User: The target is a GIY-YIG nuclease family protein from Roseivirga pacifica: MFFVYVLVSKVDLSTYVGFTSDLEARLKRHNAGETKSLRSKIPLVIAYYEAYRTQEMAIAREQELKKNRSAKERLFNRIFPNGPFV

The starting binder is a nanobody: QVQLVESGGGLVQAGGSLTLSCVASGRTLRRHGIGWFRQAPGKEREFVAAISANGRSTNYADSVKGRFTISRDDAKNTVYLQMNSLKPEETAVYYCAASWSFIDPDDPDEYDYWGQGTQVTVSS

In silico complex, binder last:
């Protein structure tokens, strides 16, 4: 299974969309500072994830959430009805 | 949908001050980080300042640090940009923008919604 996930920063409630085959391992690497753009946002928590059968499906969904405002808005309004929270 | 409206622009003498407001209709701004950008004629849109959804992170362009202050009042669904000691080169249309992400707040591609802009003119 391949996962598309949403992180929330405990520092400033910034959000980040990514994909992985291993949620726990990926979160640990983010919180270890391995993603440069997220270093100032640590600690991070997983707020949401979706599972897909193929990597190609997960990549397509990640790109949709990153680039399509309506798709991101529909998801984020559903999972964050009062804004991001930790 | 979030609709953003800027206000508070106008004509001011060099060294003067203005306060810009960014008001959201529909949904509250407390769900979004907010950035201010400006664009002078013939130039690319330039980052000015940004504030995170919870207000705990702020960012400023080097050219405005110490003179501009960004703040938010979520009860009024408004973000403010206080601009002091204005210079003629700061004449531009000022835009507010809203982002769910706020990872790279100086990147205009991070912003999901944009206002229509308000003109600021700084005379010498």

Where do they meet?

Expert: Numbering sequentially along each chain, the binder's CDR1 meets target N77 and the P81 loop, while CDR2 sits at target D12. CDR3 pairs with the target strand at T15 and reaches the helices carrying K41 and K72. All structures and binding effects here are computed and would need experiments to confirm them.

User: How would binding shift with W100Y?

Expert: It would likely weaken sharply. In CDR3, W100 rests against target K72, F76 and F80, with a backbone hydrogen bond to T15. The tyrosine candidate cannot be placed reliably, so its contacts are unknown.

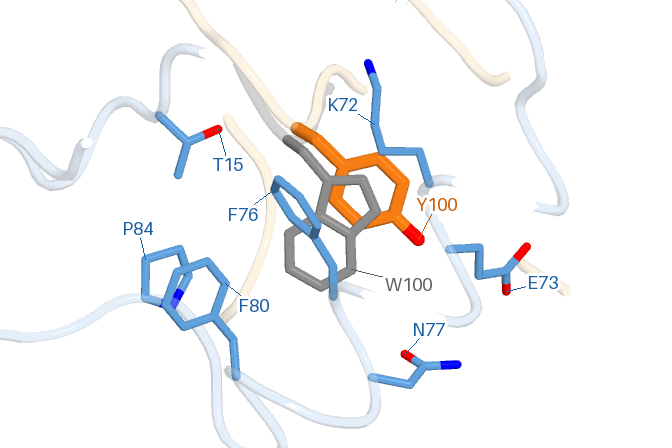
W100Y, with the old side chain gray, the new one orange and target residues, including K72, F76 and F80, blue. Here and below, any dashes link polar atoms that lie close in one sampled model; a bond that most other predictions lack is treated as absent in the text.

User: Does binding go down after R27K?

Expert: No, it is predicted to go up. In CDR1, arginine only grazes target N77, whereas lysine hydrogen-bonds to N82 and the P81 backbone, perhaps because its shorter reach suits that loop. Binder W100 also gains contacts with target E73 and P84. This candidate becomes the parent, the base for further mutations.

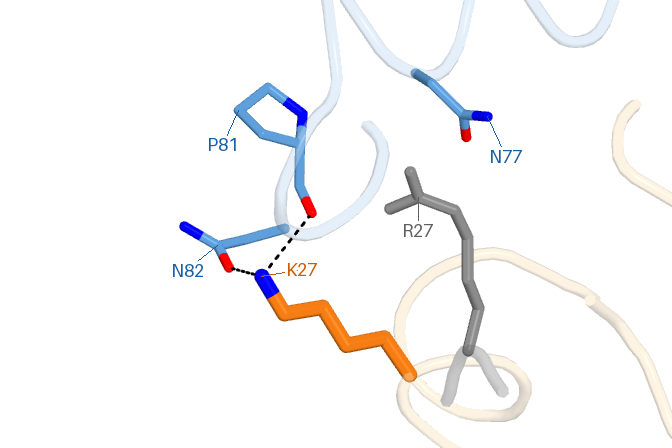
R27K beside target N77, P81 and N82.

User: Is binding gained or reduced with S57V/W100F?

Expert: Greatly reduced, in the prediction. Valine lacks the hydroxyl that bonds CDR2 to target D12, and phenylalanine loses tryptophan's reach to target F80 and P84. Either mutation could be responsible.

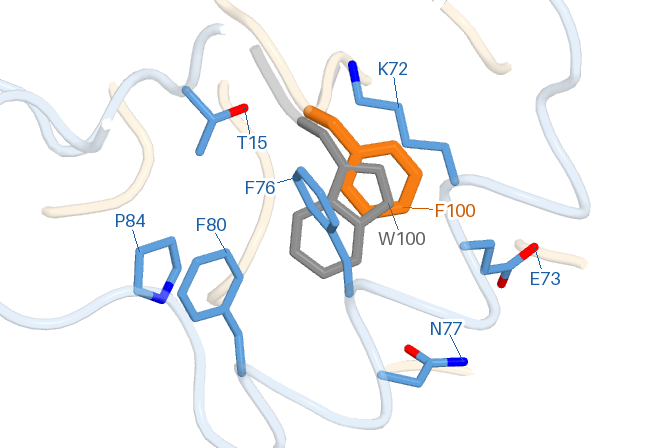
W100F with target F76, F80 and P84.

User: What does R31Y do to affinity?

Expert: It lowers predicted affinity steeply. CDR1's R31 hydrogen-bonds to target N77 and the P81 backbone. Tyrosine lies against N82 and G83 but replaces neither bond.

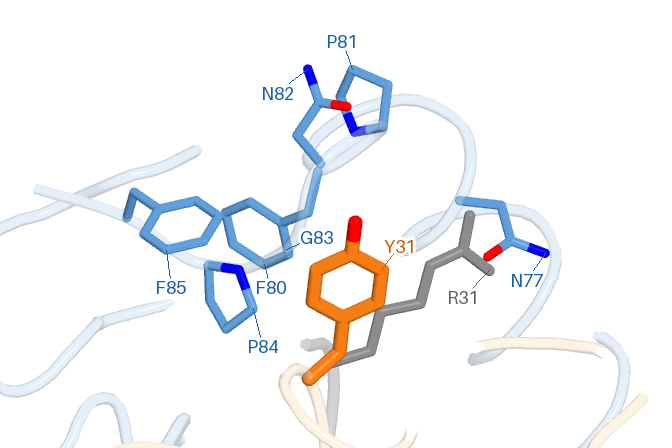
R31Y near target N77, P81, N82 and G83.

User: Is F102Y an upgrade or a downgrade?

Expert: A large predicted downgrade. Both CDR3 residues bond to target S14 and K41 through their backbone, but binder W100 loses contacts with target E73, F80 and P84. The added hydroxyl may shift how the loop sits.

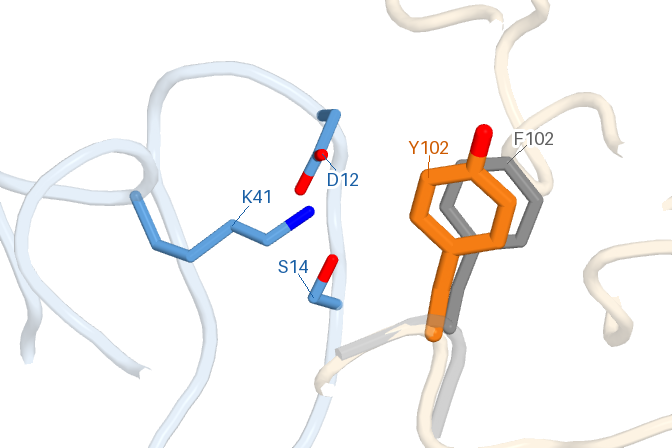
F102Y with target D12, S14 and K41.

User: What happens to affinity with A53V/S57T?

Expert: Predicted affinity rises. In CDR2, A53 hardly reaches target D12, while the larger valine settles against hydrophobic L13. Threonine keeps serine's hydrogen bond to D12. The credit cannot be divided, and both mutations enter the parent.

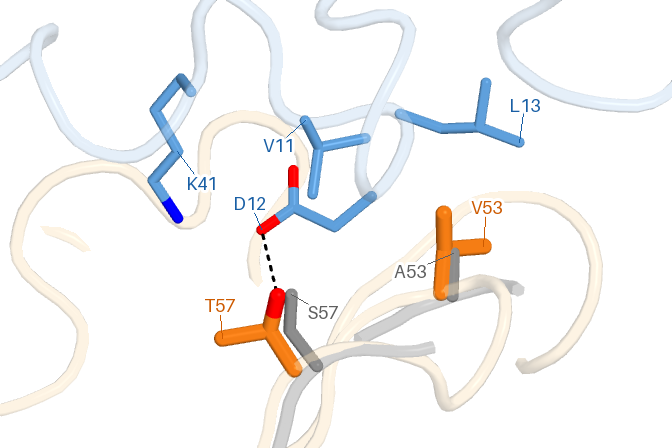
A53V/S57T beside target D12 and L13.

User: How would binding shift if this parent took on W100Y?

Expert: It would likely weaken. Tyrosine retains the contacts with target T15, K72 and F76, so those do not explain the drop, though neighbouring binder S101 loses a hydrogen bond to K72.

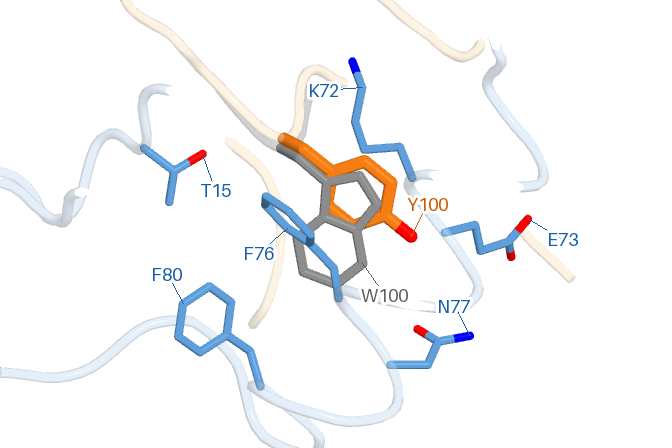
W100Y with target T15, K72 and F76.

User: After R31N/T57V, does binding go down?

Expert: Yes, it is expected to fall a long way. Asparagine trades arginine's bonds to target N77 and P81 for one to the G83 backbone, and valine cannot hydrogen-bond to target D12. Both losses may contribute.

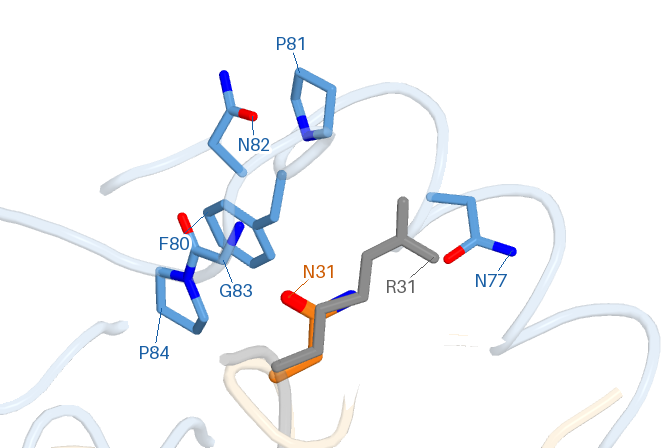
R31N near target N77, P81 and G83.

User: Is binding gained or reduced with R30L/R56A?

Expert: Gained, by prediction. Binder R56 only brushes target K10 and V11, while alanine nestles against D12. In CDR1, either residue at 30 merely skims target N82 to P84, so contacts say little about its role. This candidate is the new parent.

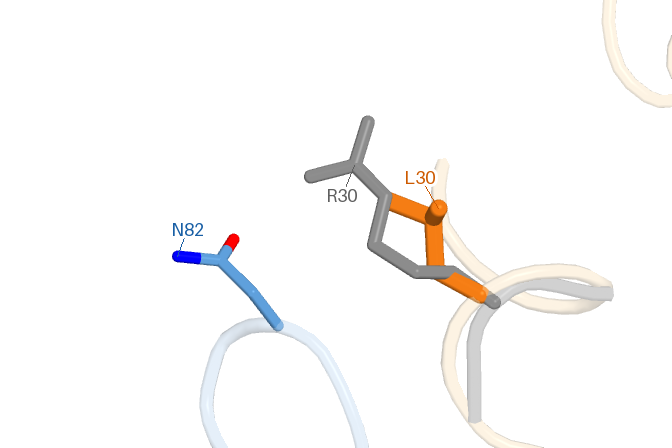
R30L beside target N82.

User: What does I103N/Y113L do to affinity?

Expert: It lowers modelled affinity greatly. In CDR3, I103 fits among target T15, S37, L38 and K41, where polar asparagine offers only a bond to the T15 backbone. Leucine gives up Y113's hydrogen bond and packing with target E73. The two effects cannot be separated.

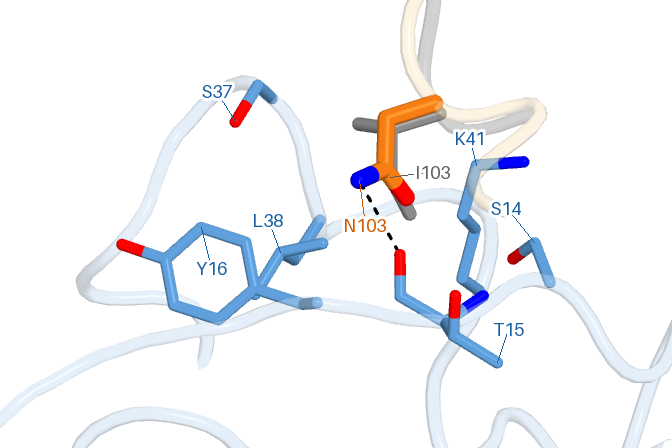
I103N among target T15, S37, L38 and K41.

User: Is A56R an upgrade or a downgrade?

Expert: Neither; it is a predicted sideways move. Restoring arginine exchanges the packing on target D12 for a glancing approach to K10 and V11. This suggests that R30L supplies most of the earlier gain. The parent keeps A56.

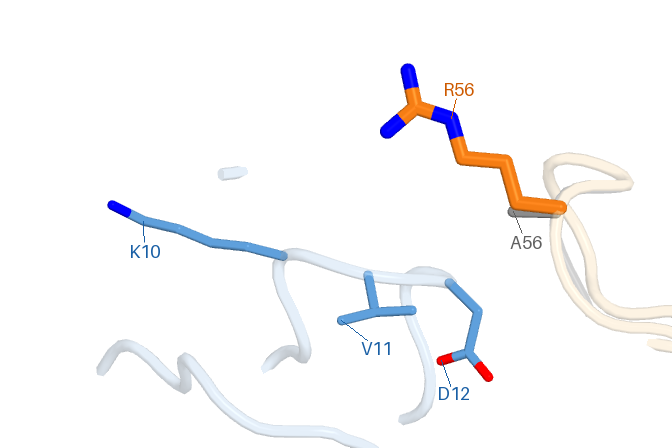
A56R near target K10, V11 and D12.

User: What happens to affinity when R31S is introduced?

Expert: Computed affinity falls. Serine seems too short to bridge target N77 and P81 as arginine does, and it scarcely meets G83 and P84.

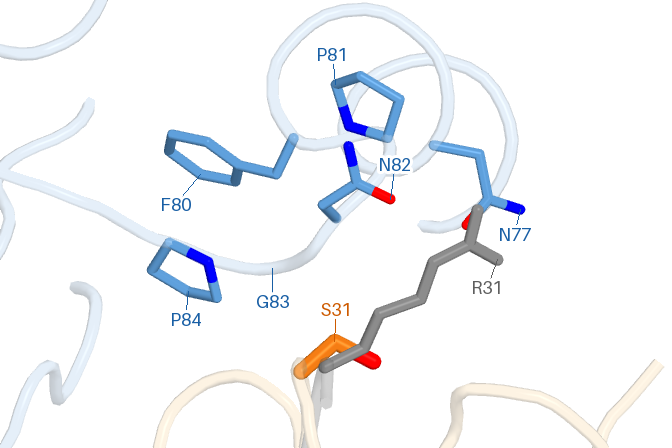
R31S with target N77, P81, G83 and P84.

User: How would binding shift with F102S/D112Y?

Expert: It would likely weaken severely. Serine loses F102's backbone bonds to target S14 and K41. Further along CDR3, tyrosine lies across target R69, K72 and E73 but lacks aspartate's charge and loses its backbone bond to R69. Neither mutation can be blamed alone.

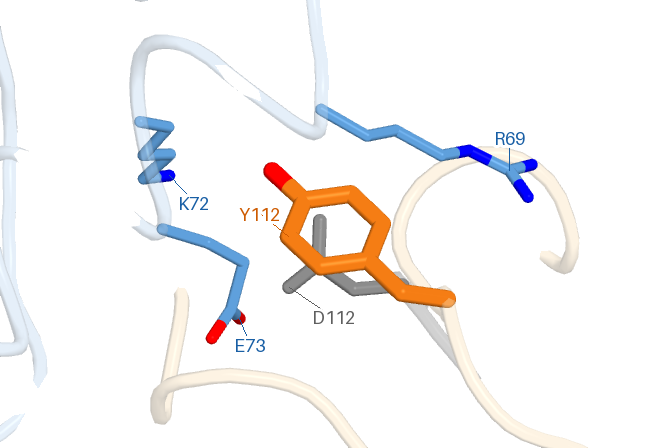
D112Y against target R69, K72 and E73.

User: Does binding drop after R31M?

Expert: Yes, it is predicted to drop. Methionine is long enough to touch target P81 but loses the hydrogen bonds to that residue and N77, so length alone appears insufficient.

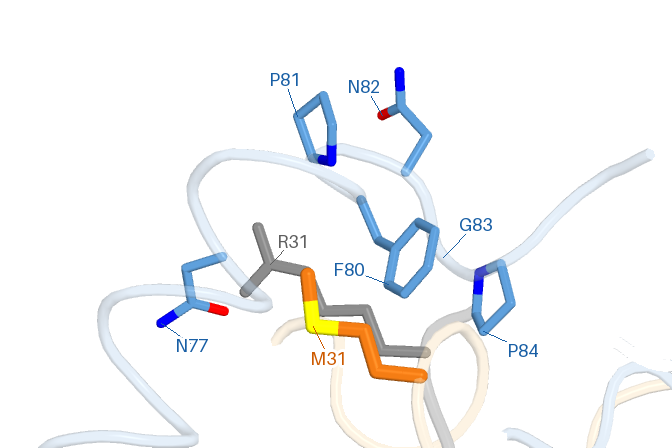
R31M beside target N77 and P81.

User: Is binding gained or reduced with F102G?

Expert: Neither; predicted binding is about unchanged. Glycine keeps the backbone bonds to target S14 and K41, suggesting that the ring is dispensable even though adding a hydroxyl to it is costly. The parent retains F102.

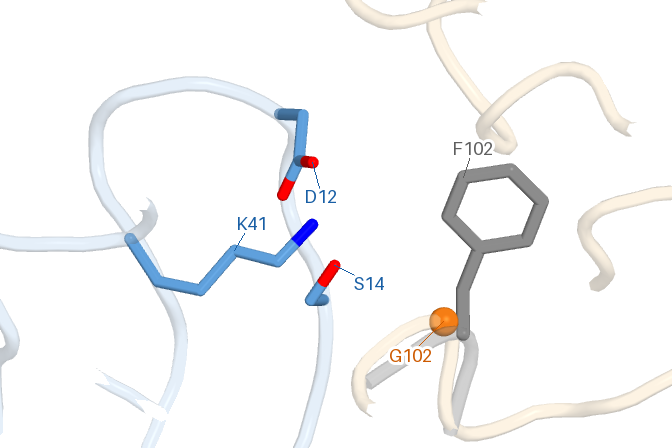
F102G with target S14 and K41.

User: What does S52R do to affinity?

Expert: It lowers expected affinity sharply. CDR2's small S52 sits against target D12. Arginine may be too bulky despite its complementary charge, but this candidate has no dependable modelled arrangement to support that idea.

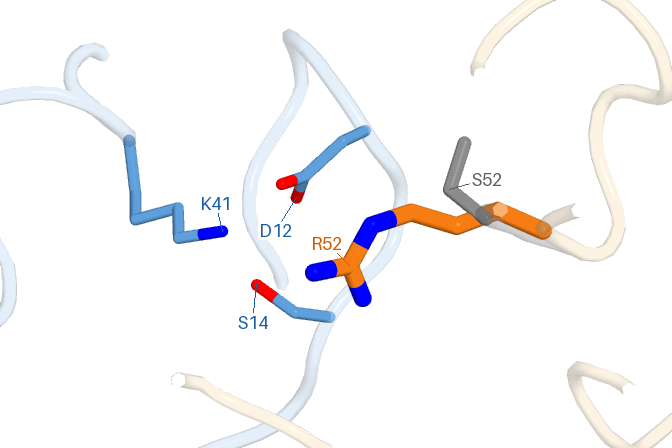
S52R near target D12, S14 and K41.

User: Is S52N/S101N an upgrade or a downgrade?

Expert: A large predicted downgrade. N52 swaps packing on target D12 for a bond to its backbone, and CDR3's N101 keeps the pairing with target T15 while adding a bond to K72. However, binder N54 and A56 lose their packing on D12, and K27 its bond to target N82. The larger side chains may unsettle the surrounding fit.

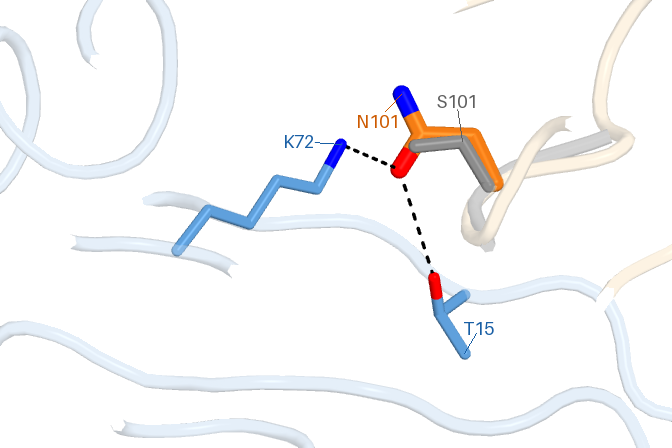
S101N with target T15 and K72.

User: What happens to affinity with R31W?

Expert: Predicted affinity falls steeply. Like tyrosine, tryptophan leans on target N82 and G83 without arginine's bonds to N77 and P81. Binder K27 again loses its bond to N82, suggesting that large rings intrude here.

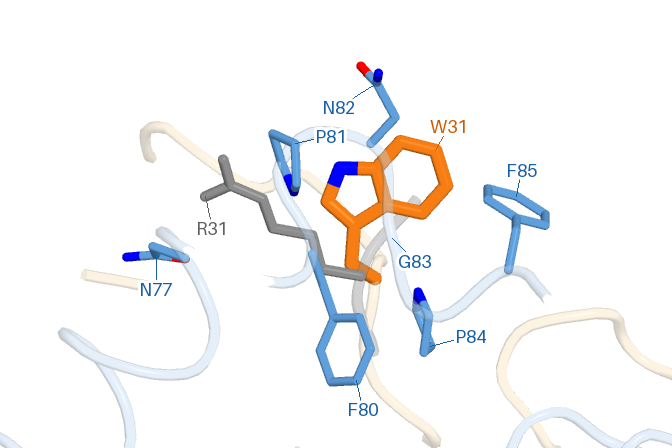
R31W near target N77, P81, N82 and G83.

User: How would binding shift with L30T/W100L?

Expert: It would likely weaken. Binder position 30 stays on the fringe, while L100 contacts target K72, E73 and F76 but misses tryptophan's partners F80 and P84. That lost coverage is a plausible cause, though L30T may contribute.

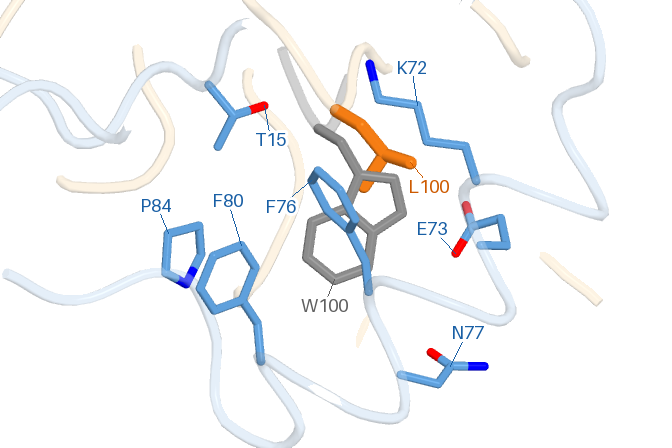
W100L with target K72, F76, F80 and P84.

User: Which candidate comes out best overall?

Expert: The one carrying R27K/R30L/A53V/R56A/S57T is predicted to bind far better than the start, with a confidently modelled interface.

Its sequence is: QVQLVESGGGLVQAGGSLTLSCVASGKTLLRHGIGWFRQAPGKEREFVAAISVNGATTNYADSVKGRFTISRDDAKNTVYLQMNSLKPEETAVYYCAASWSFIDPDDPDEYDYWGQGTQVTVSS

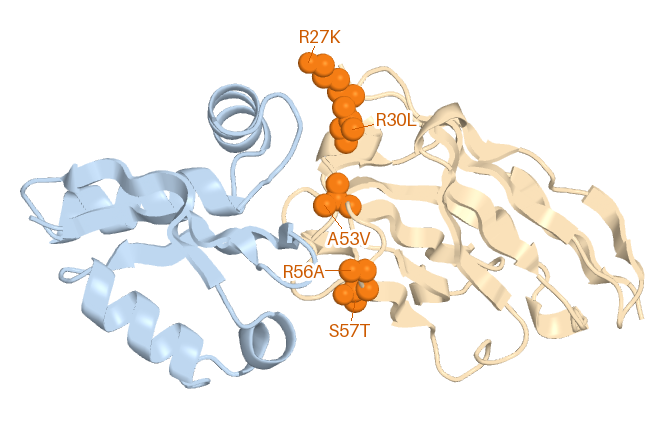
The final complex, with the target pale blue, the binder pale orange and side chains that differ from the start as orange spheres.

User: What does this target want from a binder?

Expert: In CDR1, the predictions favor long hydrogen-bond donors: K27 for target N82, and R31 for target N77 and P81. Short, hydrophobic and aromatic replacements at 31 all fare worse. Leucine seems preferable to arginine at 30.

In CDR2, they favor compact residues around target D12 and L13: serine at 52, valine at 53 and a hydroxyl at 57, although the evidence for the last two comes from paired mutations. Position 56 accepts alanine or arginine.

In CDR3, they favor W100 spanning target F76, F80 and P84, with backbone bonds from positions 100 to 102 holding target S14, T15 and K41. Paired mutations also support keeping hydrophobic I103 by target L38, D112 by R69 and Y113 by E73.

They argue against shrinking W100, placing arginine at 52 or tyrosine at 102, and adding hydrogen bonds at the expense of neighbouring contacts.